Target, a GreA/GreB transcription elongation factor C-terminal domain-containing protein from Paenibacillus montanisoli: MCFMISIEKIWEFTIIVSNINETTLHSTVLIGSRVKLRYEDDDSCESYTVVFPNEAQPELNRISFLSPIGRKLLLSKVMQSHELDIPLGVIKINIEGIQFGG

Starting nanobody: QVQLQESGGGLVQAGDSLRLSCTTSGSIFGIRLMGWFRQAPGEEREFGASISQGGGTQYADSVKGRFTISRDNAKNTVYLQMNSLKAEDTAVYYCAAFPLSPNDSDIDQIYWGQGTQVTVSS

The predicted pose of the binder on its target:
């Protein structure tokens, strides 16, 4: 079976969750993190909460960690940039902030 | 839940212009990109142009300078203005949408319209 997220990334997430500290919560995107990002193509800014698939609500900017954008965000760091190369073109994002919990 | 409906296709002569429209219905939340692909007989579906929610555009090299994509958010409609049409532009043109991806059932990541035929005669 082909997984959308590699076994390595799942394993890294498990290790991080087991050793959570304040630095990790402010610096690494986890499930439950609220991520501030900027889209380079139109300079728009969005905040997304990364969630489990059954909790996704795109109208409230709650996106699954299995979605194309969510997969790029999971385990990312503040100031990191990503390119998503999809059939409709390239989406470039810059991570500007991470907040875990409410 | 998102439905895409293309219109505006037809038969034209080389050098003519044609404007395609794609209207979305249903839930449009979480659609980051919309755009157009085309498929000539016996060929694979080929990217043409796309436009982001905030208006950023991207074009395939084969149509740059001749095609212009635009959107009217109030009408939930994306347009493809095709100028200086050539015989090689003959194809079925498909509207496409890239959602923010709400769950596992949307793993395909692209919603497709039914297509509209554009035929360019010499």
């Amino acid at each position: 079976m082909c997984f959308m997220i590699s076994i390595e990334k799942i394993w890294e997430f498990t290790i991080i969750v087991s050793n959570i500290n304040e630095t990790t919560l402010h610096s690494t995107v986890l499930i439950g993190s609220r991520v501030k990002l900027r889209y380079e193509d139109d300079d728009s800014c969005e905040s997304y909460t990364v969630v489990f698939p059954n909790e996704a609500q795109p109208e409230l900017n709650r996106i699954s960690f299995l979605s194309p954008i969510g997969r790029k965000l999971l385990l990312s760091k503040v100031m990191q940039s990503h390119e998503l190369d999809i059939p409709l073109g390239v989406i470039k994002i810059n991570i500007e902030g991470i907040q875990f919990g409410g | 839940q998102v439905q895409l409906q293309e219109s505006g296709g037809g038969l034209v002569q080389a050098g003519d212009s044609l404007r395609l429209s794609c209207t979305t219905s249903g839930s449009i939340f979480g659609i980051r990109l919309m755009g157009w692909f085309r498929q000539a007989p016996g060929e694979e579906r080929e990217f043409g142009a796309s436009i982001s929610q905030g208006g950023g555009t991207q074009y395939a090299d084969s149509v740059k300078g001749r095609f212009t994509i635009s959107r009217d958010n109030a009408k939930n409609t994306v347009y493809l203005q095709m100028n200086s049409l050539k015989a090689e532009d003959t194809a079925v043109y498909y509207c496409a949408a890239f959602p923010l991806s709400p769950n596992d059932s949307d793993i395909d990541q692209i919603y497709w319209g039914q297509g509209t035929q554009v035929t360019v005669s010499s």

The site on the target has a hydrophobic stretch from Ile86 to Ile91, an acidic loop carrying Asp41 and Asp42, and a surface running from Tyr48 past Pro58 to Pro68 and Ile69. Residues are numbered sequentially along each chain, without an antibody numbering scheme, and every substitution is in the binder. All structures here, and all gains, losses or ties, are computed estimates rather than measurements.

## Trial 1: F98Y

Q: The binder's Phe98, in CDR3, rests against the target's Pro68, Ile86 and Ile91. What does adding a hydroxyl with F98Y do?

A: The modelled interaction gets stronger, and this becomes the current lead. Tyr98 keeps the target's Pro68 and Ile86 and trades Ile91 for Pro87. The ring still suits this nonpolar surface, but no new hydrogen bond appears to explain the gain.

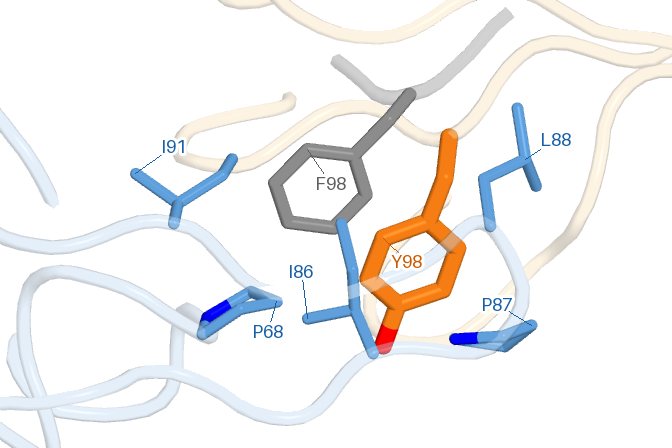
F98Y near the target's Pro68, Ile86, Pro87 and Ile91, with the old side chain gray, the new one orange and target residues blue. Each close-up shows one of several predicted models, with close polar atoms joined by dashes; the discussion ignores those that don't recur across predictions.

## Trial 2: Q58N

Q: In CDR2, Gln58 touches the target's Gly89 and hydrogen-bonds to its Val90 backbone. How does the shorter amide of Q58N fare?

A: It makes the modelled interaction weaker. Asn58 holds no lasting contact with the target, probably because it cannot reach that backbone.

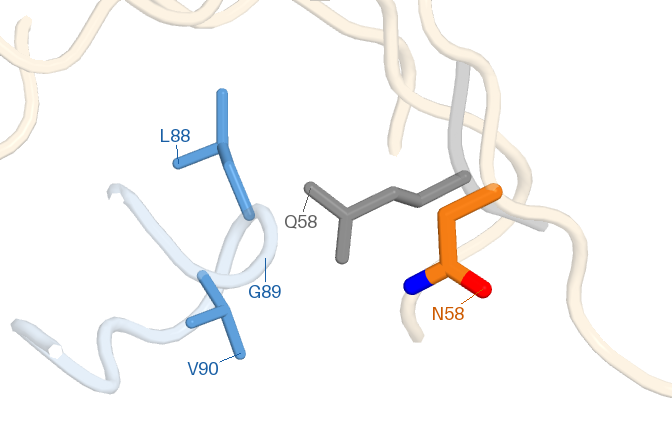
Q58N beside the target's Leu88, Gly89 and Val90.

## Trial 3: G30R and N103G

Q: Gly30 in CDR1 has no regular partner, while Asn103 in CDR3 lies against the target's Pro58. What follows from G30R with N103G?

A: The modelled interaction gets much stronger, and both substitutions enter the current lead. Arg30 hydrogen-bonds to the target's Pro58 backbone and Asn61, while Gly103 only grazes its Ser67 and Pro68. The binder's Leu100 gains contact with the target's Glu46 and a backbone hydrogen bond to Tyr48, and the binder's Ser101 bonds to the Pro58 backbone. Arginine's reach and glycine's flexibility may both help; the trial cannot separate them.

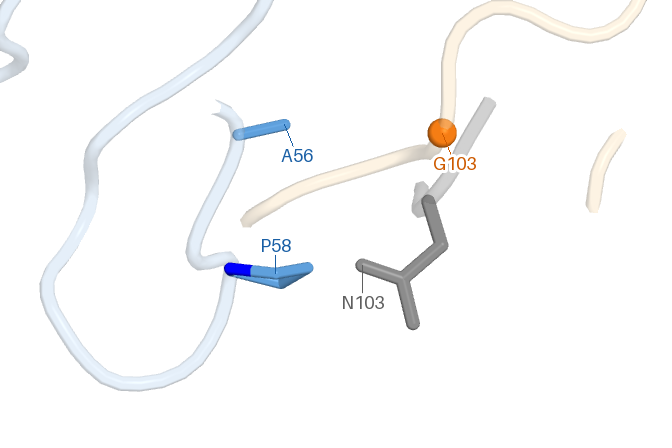
N103G near the target's Ala56 and Pro58.

## Trial 4: Q53R and L100S

Q: Gln53 in CDR2 skims the target's Asp42, Ser44 and Glu46, and Leu100 in CDR3 meets its Glu46 and Tyr48. What happens with Q53R and L100S?

A: The pair leaves the modelled interaction weaker. Arg53 forms a salt bridge with the target's Asp42, but the binder's Ser52 loses its bond to that residue, and Ser100 only brushes the target's Tyr39 and Tyr48. The lost contacts may outweigh the new charge pair.

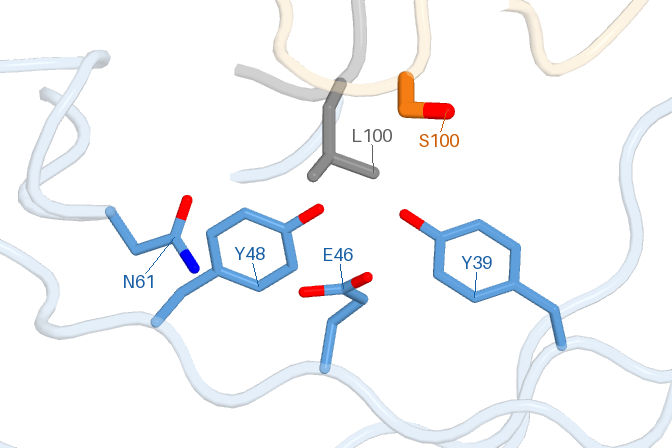
L100S among the target's Tyr39, Glu46, Tyr48 and Asn61.

## Trial 5: L33Y

Q: Leu33 in CDR1 nestles among the target's Ile86, Leu88 and Ile91. What comes of the aromatic ring in L33Y?

A: The modelled interaction gets much weaker. Tyr33 hydrogen-bonds to the target's Asp41 but leaves Leu88, and the nanobody moves, costing its Arg32 and Ser52 their links to Asp41. The ring is probably too bulky for the space leucine fills.

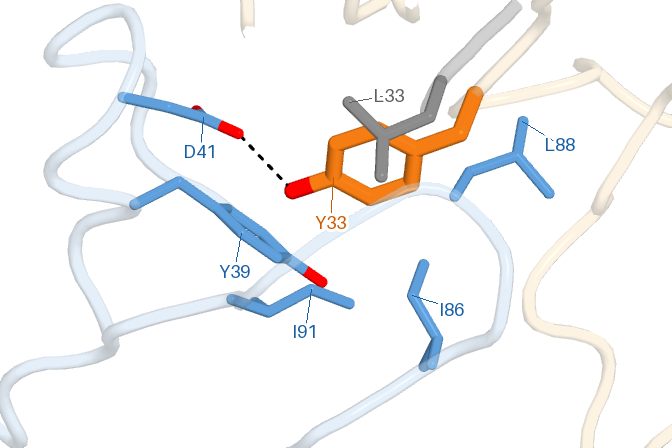
L33Y with the target's Asp41, Ile86, Leu88 and Ile91.

## Trial 6: S52F, G54E and A96Y

Q: In CDR2, Ser52 hydrogen-bonds to the target's Asp41 and Asp42, and the Gly54 backbone to Asp42. Ala96 in CDR3 touches the target's Leu88. What do S52F, G54E and A96Y do together?

A: They make the modelled interaction much weaker. Phe52 lies against the aspartates without hydrogen bonding, Glu54 keeps the backbone bond but brings like charge close, and Tyr96 still touches the target's Leu88. The nanobody repositions, and its Leu33 leaves the target's Ile86 and Leu88. Crowding and repulsion are both plausible causes.

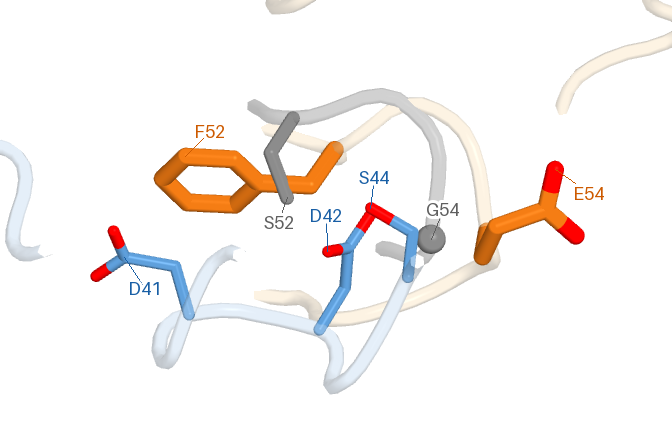
S52F and G54E beside the target's Asp41, Asp42 and Ser44.

## Trial 7: P102D

Q: In the current lead, Pro102 of CDR3 sits against the target's Pro68 and Ile69. What is the effect of P102D?

A: A much weaker modelled interaction results. Asp102 makes only a glancing contact with the target's Pro58, and the binder's Leu100 and Ser101 lose their hydrogen bonds to Tyr48 and Pro58. Proline probably both shapes the loop and covers a nonpolar patch ill suited to a charge.

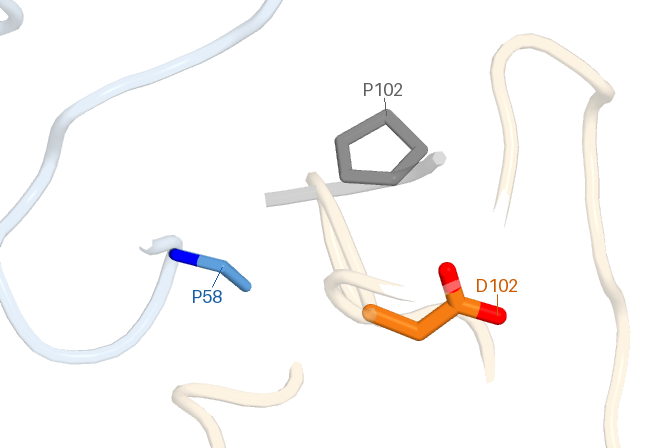
P102D near the target's Pro58, with the old binder laid onto the new pose.

## Trial 8: S52N

Q: The binder's Ser52 hydrogen-bonds to the target's Asp41 and Asp42. How does another polar side chain, S52N, compare?

A: The modelled interaction becomes much weaker. Asn52 merely touches the target's Asp41, and the binder's Gly54 and Gln58 lose their bonds to Asp42 and Val90. Polarity alone seems insufficient where a short hydroxyl fits.

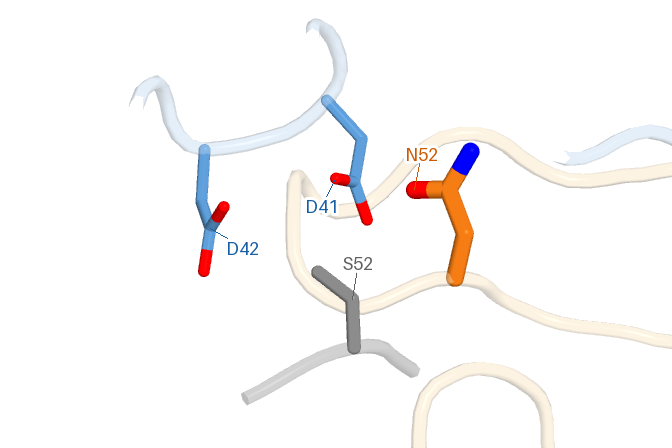
S52N next to the target's Asp41 and Asp42.

## Trial 9: S50T and S105F

Q: Ser50 in CDR2 touches the target's Leu88 and hydrogen-bonds to its backbone, while Ser105 in CDR3 has no consistent contact. Where do S50T and S105F lead?

A: To a much weaker modelled interaction. The complex cannot be placed reliably, so there are no new contacts to read. Threonine's extra methyl might crowd the target's Leu88, but the binder's Phe105 could also be responsible.

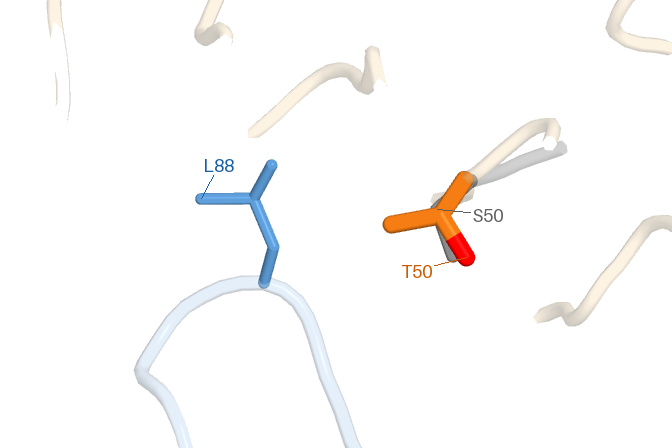
S50T beside the target's Leu88.

## Trial 10: Y98E and D106S

Q: In CDR3, Tyr98 now contacts the target's Ile86 and Ile91, and Asp106 its Cys2. What changes with Y98E and D106S?

A: Here the modelled interaction gets much weaker. Glu98 touches the target's Ile86, Pro87 and Leu88 and bonds to the Leu88 backbone, while Ser106 has no stable partner. The nanobody settles differently, and its Ser52 and Gly54 release the target's Asp42. A charge amid hydrophobic residues is a likely cost, though it is not tested alone.

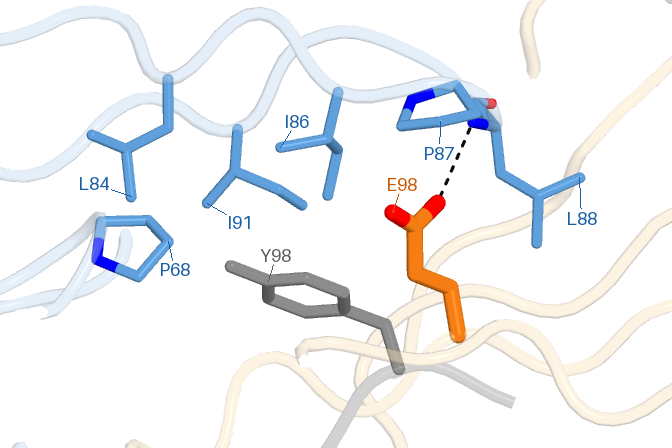
Y98E among the target's Ile86, Pro87, Leu88 and Ile91.

## Trial 11: G35K

Q: Gly35 in CDR1 only just reaches the target's Leu88. What does the long, charged side chain of G35K bring?

A: The modelled interaction is much weaker, with no dependable arrangement of the complex. There is probably little room for lysine here, and the target's Leu88 offers its charge no partner.

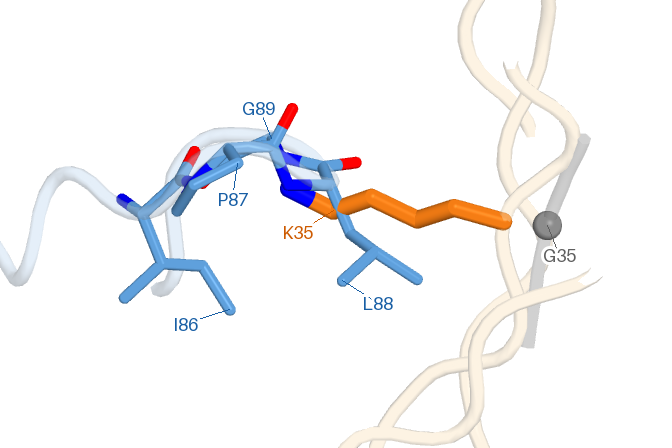
G35K near the target's Ile86 to Gly89, with the variant laid onto the earlier design's pose.

## Trial 12: Q58K and L100F

Q: The binder's Gln58 bonds to the target's Val90 backbone. Its Leu100 touches the target's Glu46 and bonds through its own backbone to Tyr48. How do Q58K and L100F fare?

A: Together they make the modelled interaction much weaker. Lys58 only skims the target's Gly89. Phe100 touches the target's Tyr39, Glu46 and Tyr48 without the backbone bond, and the binder's Ser101 lets go of Pro58 and Asn61. Lost hydrogen bonds around either substitution could account for this.

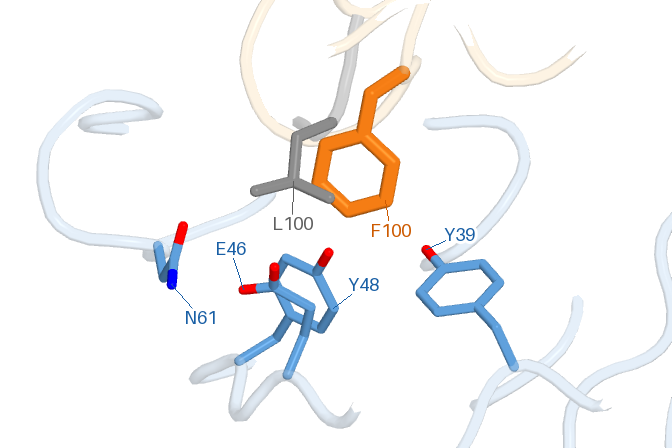
L100F with the target's Tyr39, Glu46, Tyr48 and Asn61.

## Trial 13: D104L, D106H and Q109N

Q: In CDR3, Asp104 hydrogen-bonds to the target's Ser64 and touches Leu66, Asp106 touches the target's Cys2, and Gln109 has no persistent contact. What do D104L, D106H and Q109N yield?

A: The modelled interaction gets stronger, and all three join the current lead. Leu104 lies against the target's Pro53, Leu66 and Ser67, His106 has no regular partner, and Asn109 grazes the target's Pro68. Nonpolar packing may help, as may removing negative charge near an acidic target, but no substitution can be credited individually.

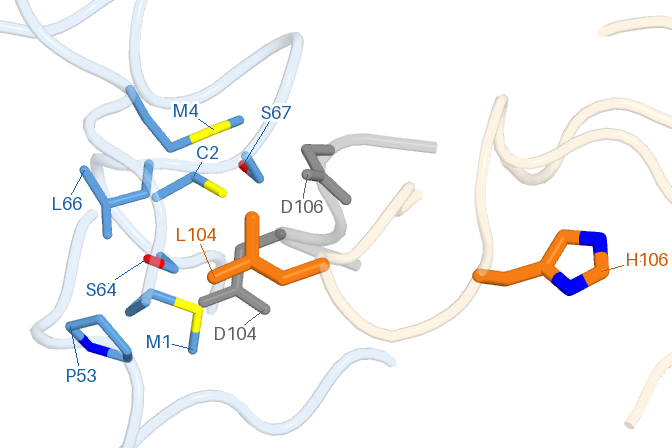
D104L and D106H with the target's Cys2, Pro53, Ser64, Leu66 and Ser67.

## Trial 14: L100W

Q: The binder's Leu100 still meets the target's Glu46 and Tyr48. What does L100W do on its own?

A: It makes the modelled interaction much weaker. Trp100 touches the target's Tyr39 and Ile69 and hydrogen-bonds to Tyr48, but the nanobody is displaced. Its Arg30 and Ser101 lose the target's Pro58 backbone, and its Ser52 loses Asp42. The large ring seems to gain contacts at the expense of others.

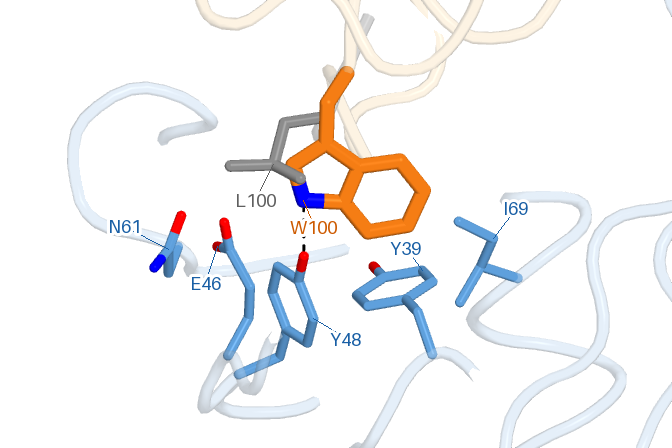
L100W among the target's Tyr39, Glu46, Tyr48 and Ile69.

## Trial 15: L33F

Q: The binder's Leu33 remains among the target's Ile86, Leu88 and Ile91. How does L33F, a ring with no hydroxyl, behave?

A: The modelled interaction gets much weaker, and the binder's placement is uncertain. Since tyrosine also does poorly here, the ring's size or shape is a likelier cause than polarity.

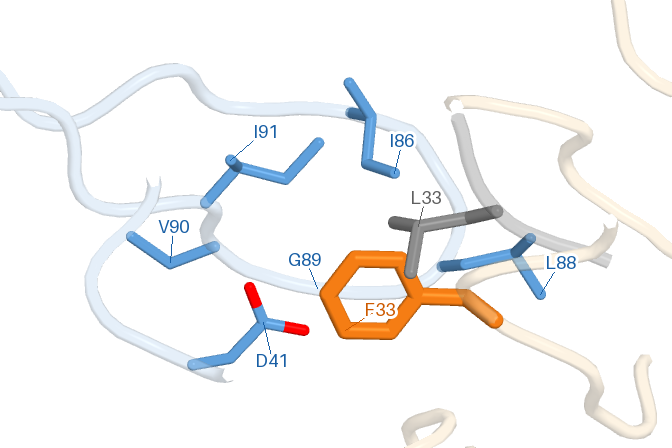
L33F near the target's Asp41, Ile86, Leu88 and Ile91.

## Trial 16: S50V and L100K

Q: The binder's Ser50 bonds to the target's Leu88 backbone, and its Leu100 lies by the target's Glu46 and Tyr48. What follows from S50V with L100K?

A: The modelled interaction turns much weaker, and no trustworthy complex emerges. Valine lacks the hydroxyl and branches like the threonine tried earlier, hinting at a tight space. Lys100 may also contribute, despite the target's nearby Glu46.

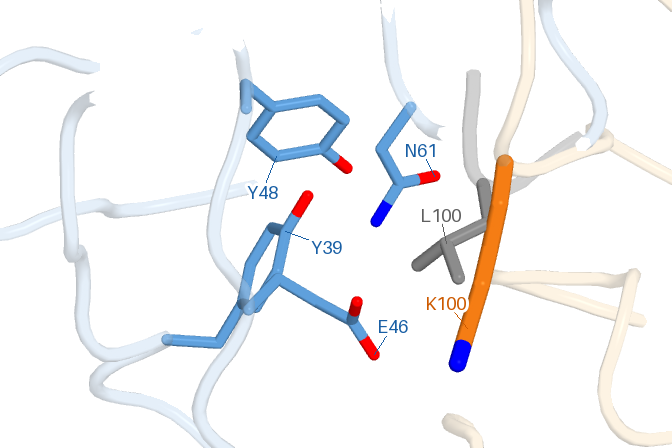
L100K near the target's Tyr39, Glu46 and Tyr48, with the variant laid onto the earlier design's pose.

## Trial 17: R30N, L100I and S101N

Q: The binder's Arg30 and Ser101 each hydrogen-bond to the target's Pro58 backbone and Asn61, while its Leu100 meets Glu46 and Tyr48. What do R30N, L100I and S101N do?

A: The modelled interaction gets weaker. Asn30 keeps the bond to the target's Pro58, Ile100 touches its Tyr48 and Ile69, and Asn101 bonds to its Arg62 backbone. The bonds to Asn61 vanish, and the binder's Pro102 leaves the target's Pro68 and Ile69. Even modest changes appear able, in combination, to rearrange CDR3.

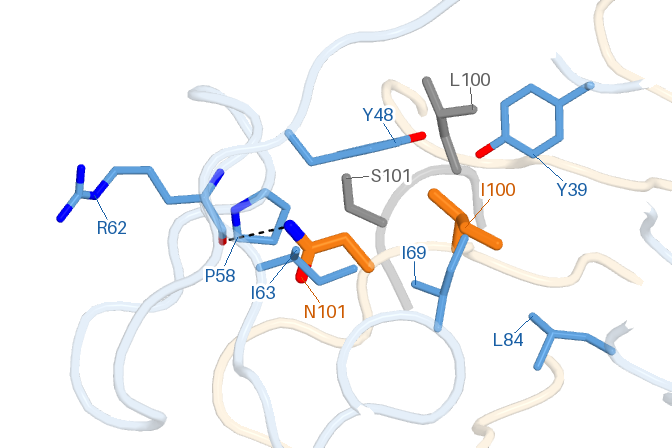
L100I and S101N with the target's Tyr48, Pro58, Arg62, Ile63 and Ile69.

## Trial 18: S52W

Q: The binder's Ser52 still hydrogen-bonds to the target's Asp41 and Asp42. What is the result of S52W?

A: The modelled interaction gets much weaker. Trp52 spreads over the target's Tyr39, Asp41, Asp42 and Ile91 without those bonds. The nanobody moves, separating its Arg30, Arg32 and Leu33 from the target's Pro58, Asp41 and Ile86, respectively. As with asparagine and phenylalanine, a larger side chain seems unable to replace serine's hydroxyl.

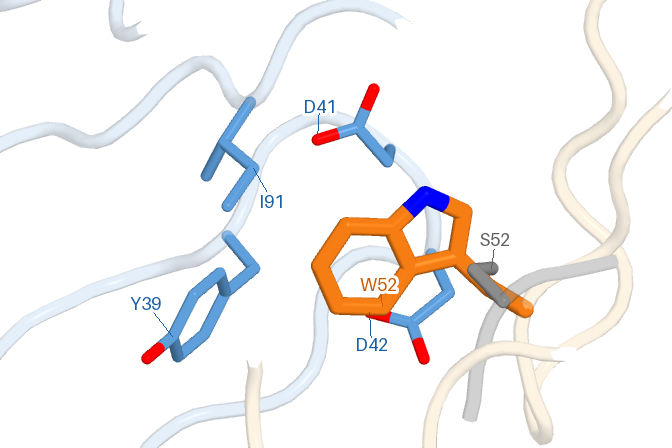
S52W with the target's Tyr39, Asp41, Asp42 and Ile91.

## The resulting design

The best design overall comes from trial 13 and carries G30R, F98Y, N103G, D104L, D106H and Q109N. Its modelled interaction is much stronger than the starting nanobody's, and its interface is predicted with confidence.

Final sequence: QVQLQESGGGLVQAGDSLRLSCTTSGSIFRIRLMGWFRQAPGEEREFGASISQGGGTQYADSVKGRFTISRDNAKNTVYLQMNSLKAEDTAVYYCAAYPLSPGLSHIDNIYWGQGTQVTVSS

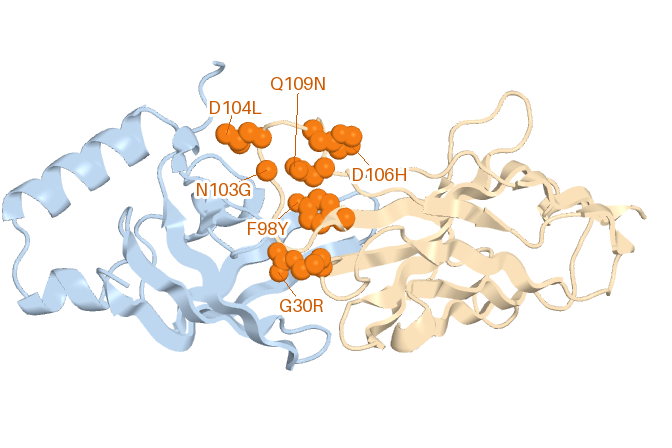
The final complex, with the target pale blue, the binder pale orange and side chains that differ from the start as orange spheres.

## What this target wants

Around the target's Ile86, Leu88 and Ile91, the predictions favor closely fitted nonpolar contact from the binder's Leu33, Phe37, Phe47, Ala96, Tyr98 and Ile110. They also favor keeping Gly35 and Ser50 small, although position 50 is never changed alone. At binder position 58, glutamine beats the shorter asparagine.

At the target's Asp41 and Asp42, they favor the binder's Arg32 for salt bridges, with Ser52 and the Gly54 backbone for hydrogen bonds.

Toward the target's Pro58 and Asn61, they favor hydrogen-bond donors, the binder's Arg30 and Ser101. The rest of that CDR3 stretch does best with Leu100, Pro102, Gly103 and Leu104, though the gains at 30, 103 and 104 come only in combinations.

The predictions disfavor rings at binder positions 33 and 100, larger side chains at 52, and charges facing nonpolar surface at 35, 102 and probably 98. An added contact tends not to pay when it displaces the hydrogen bonds already in place.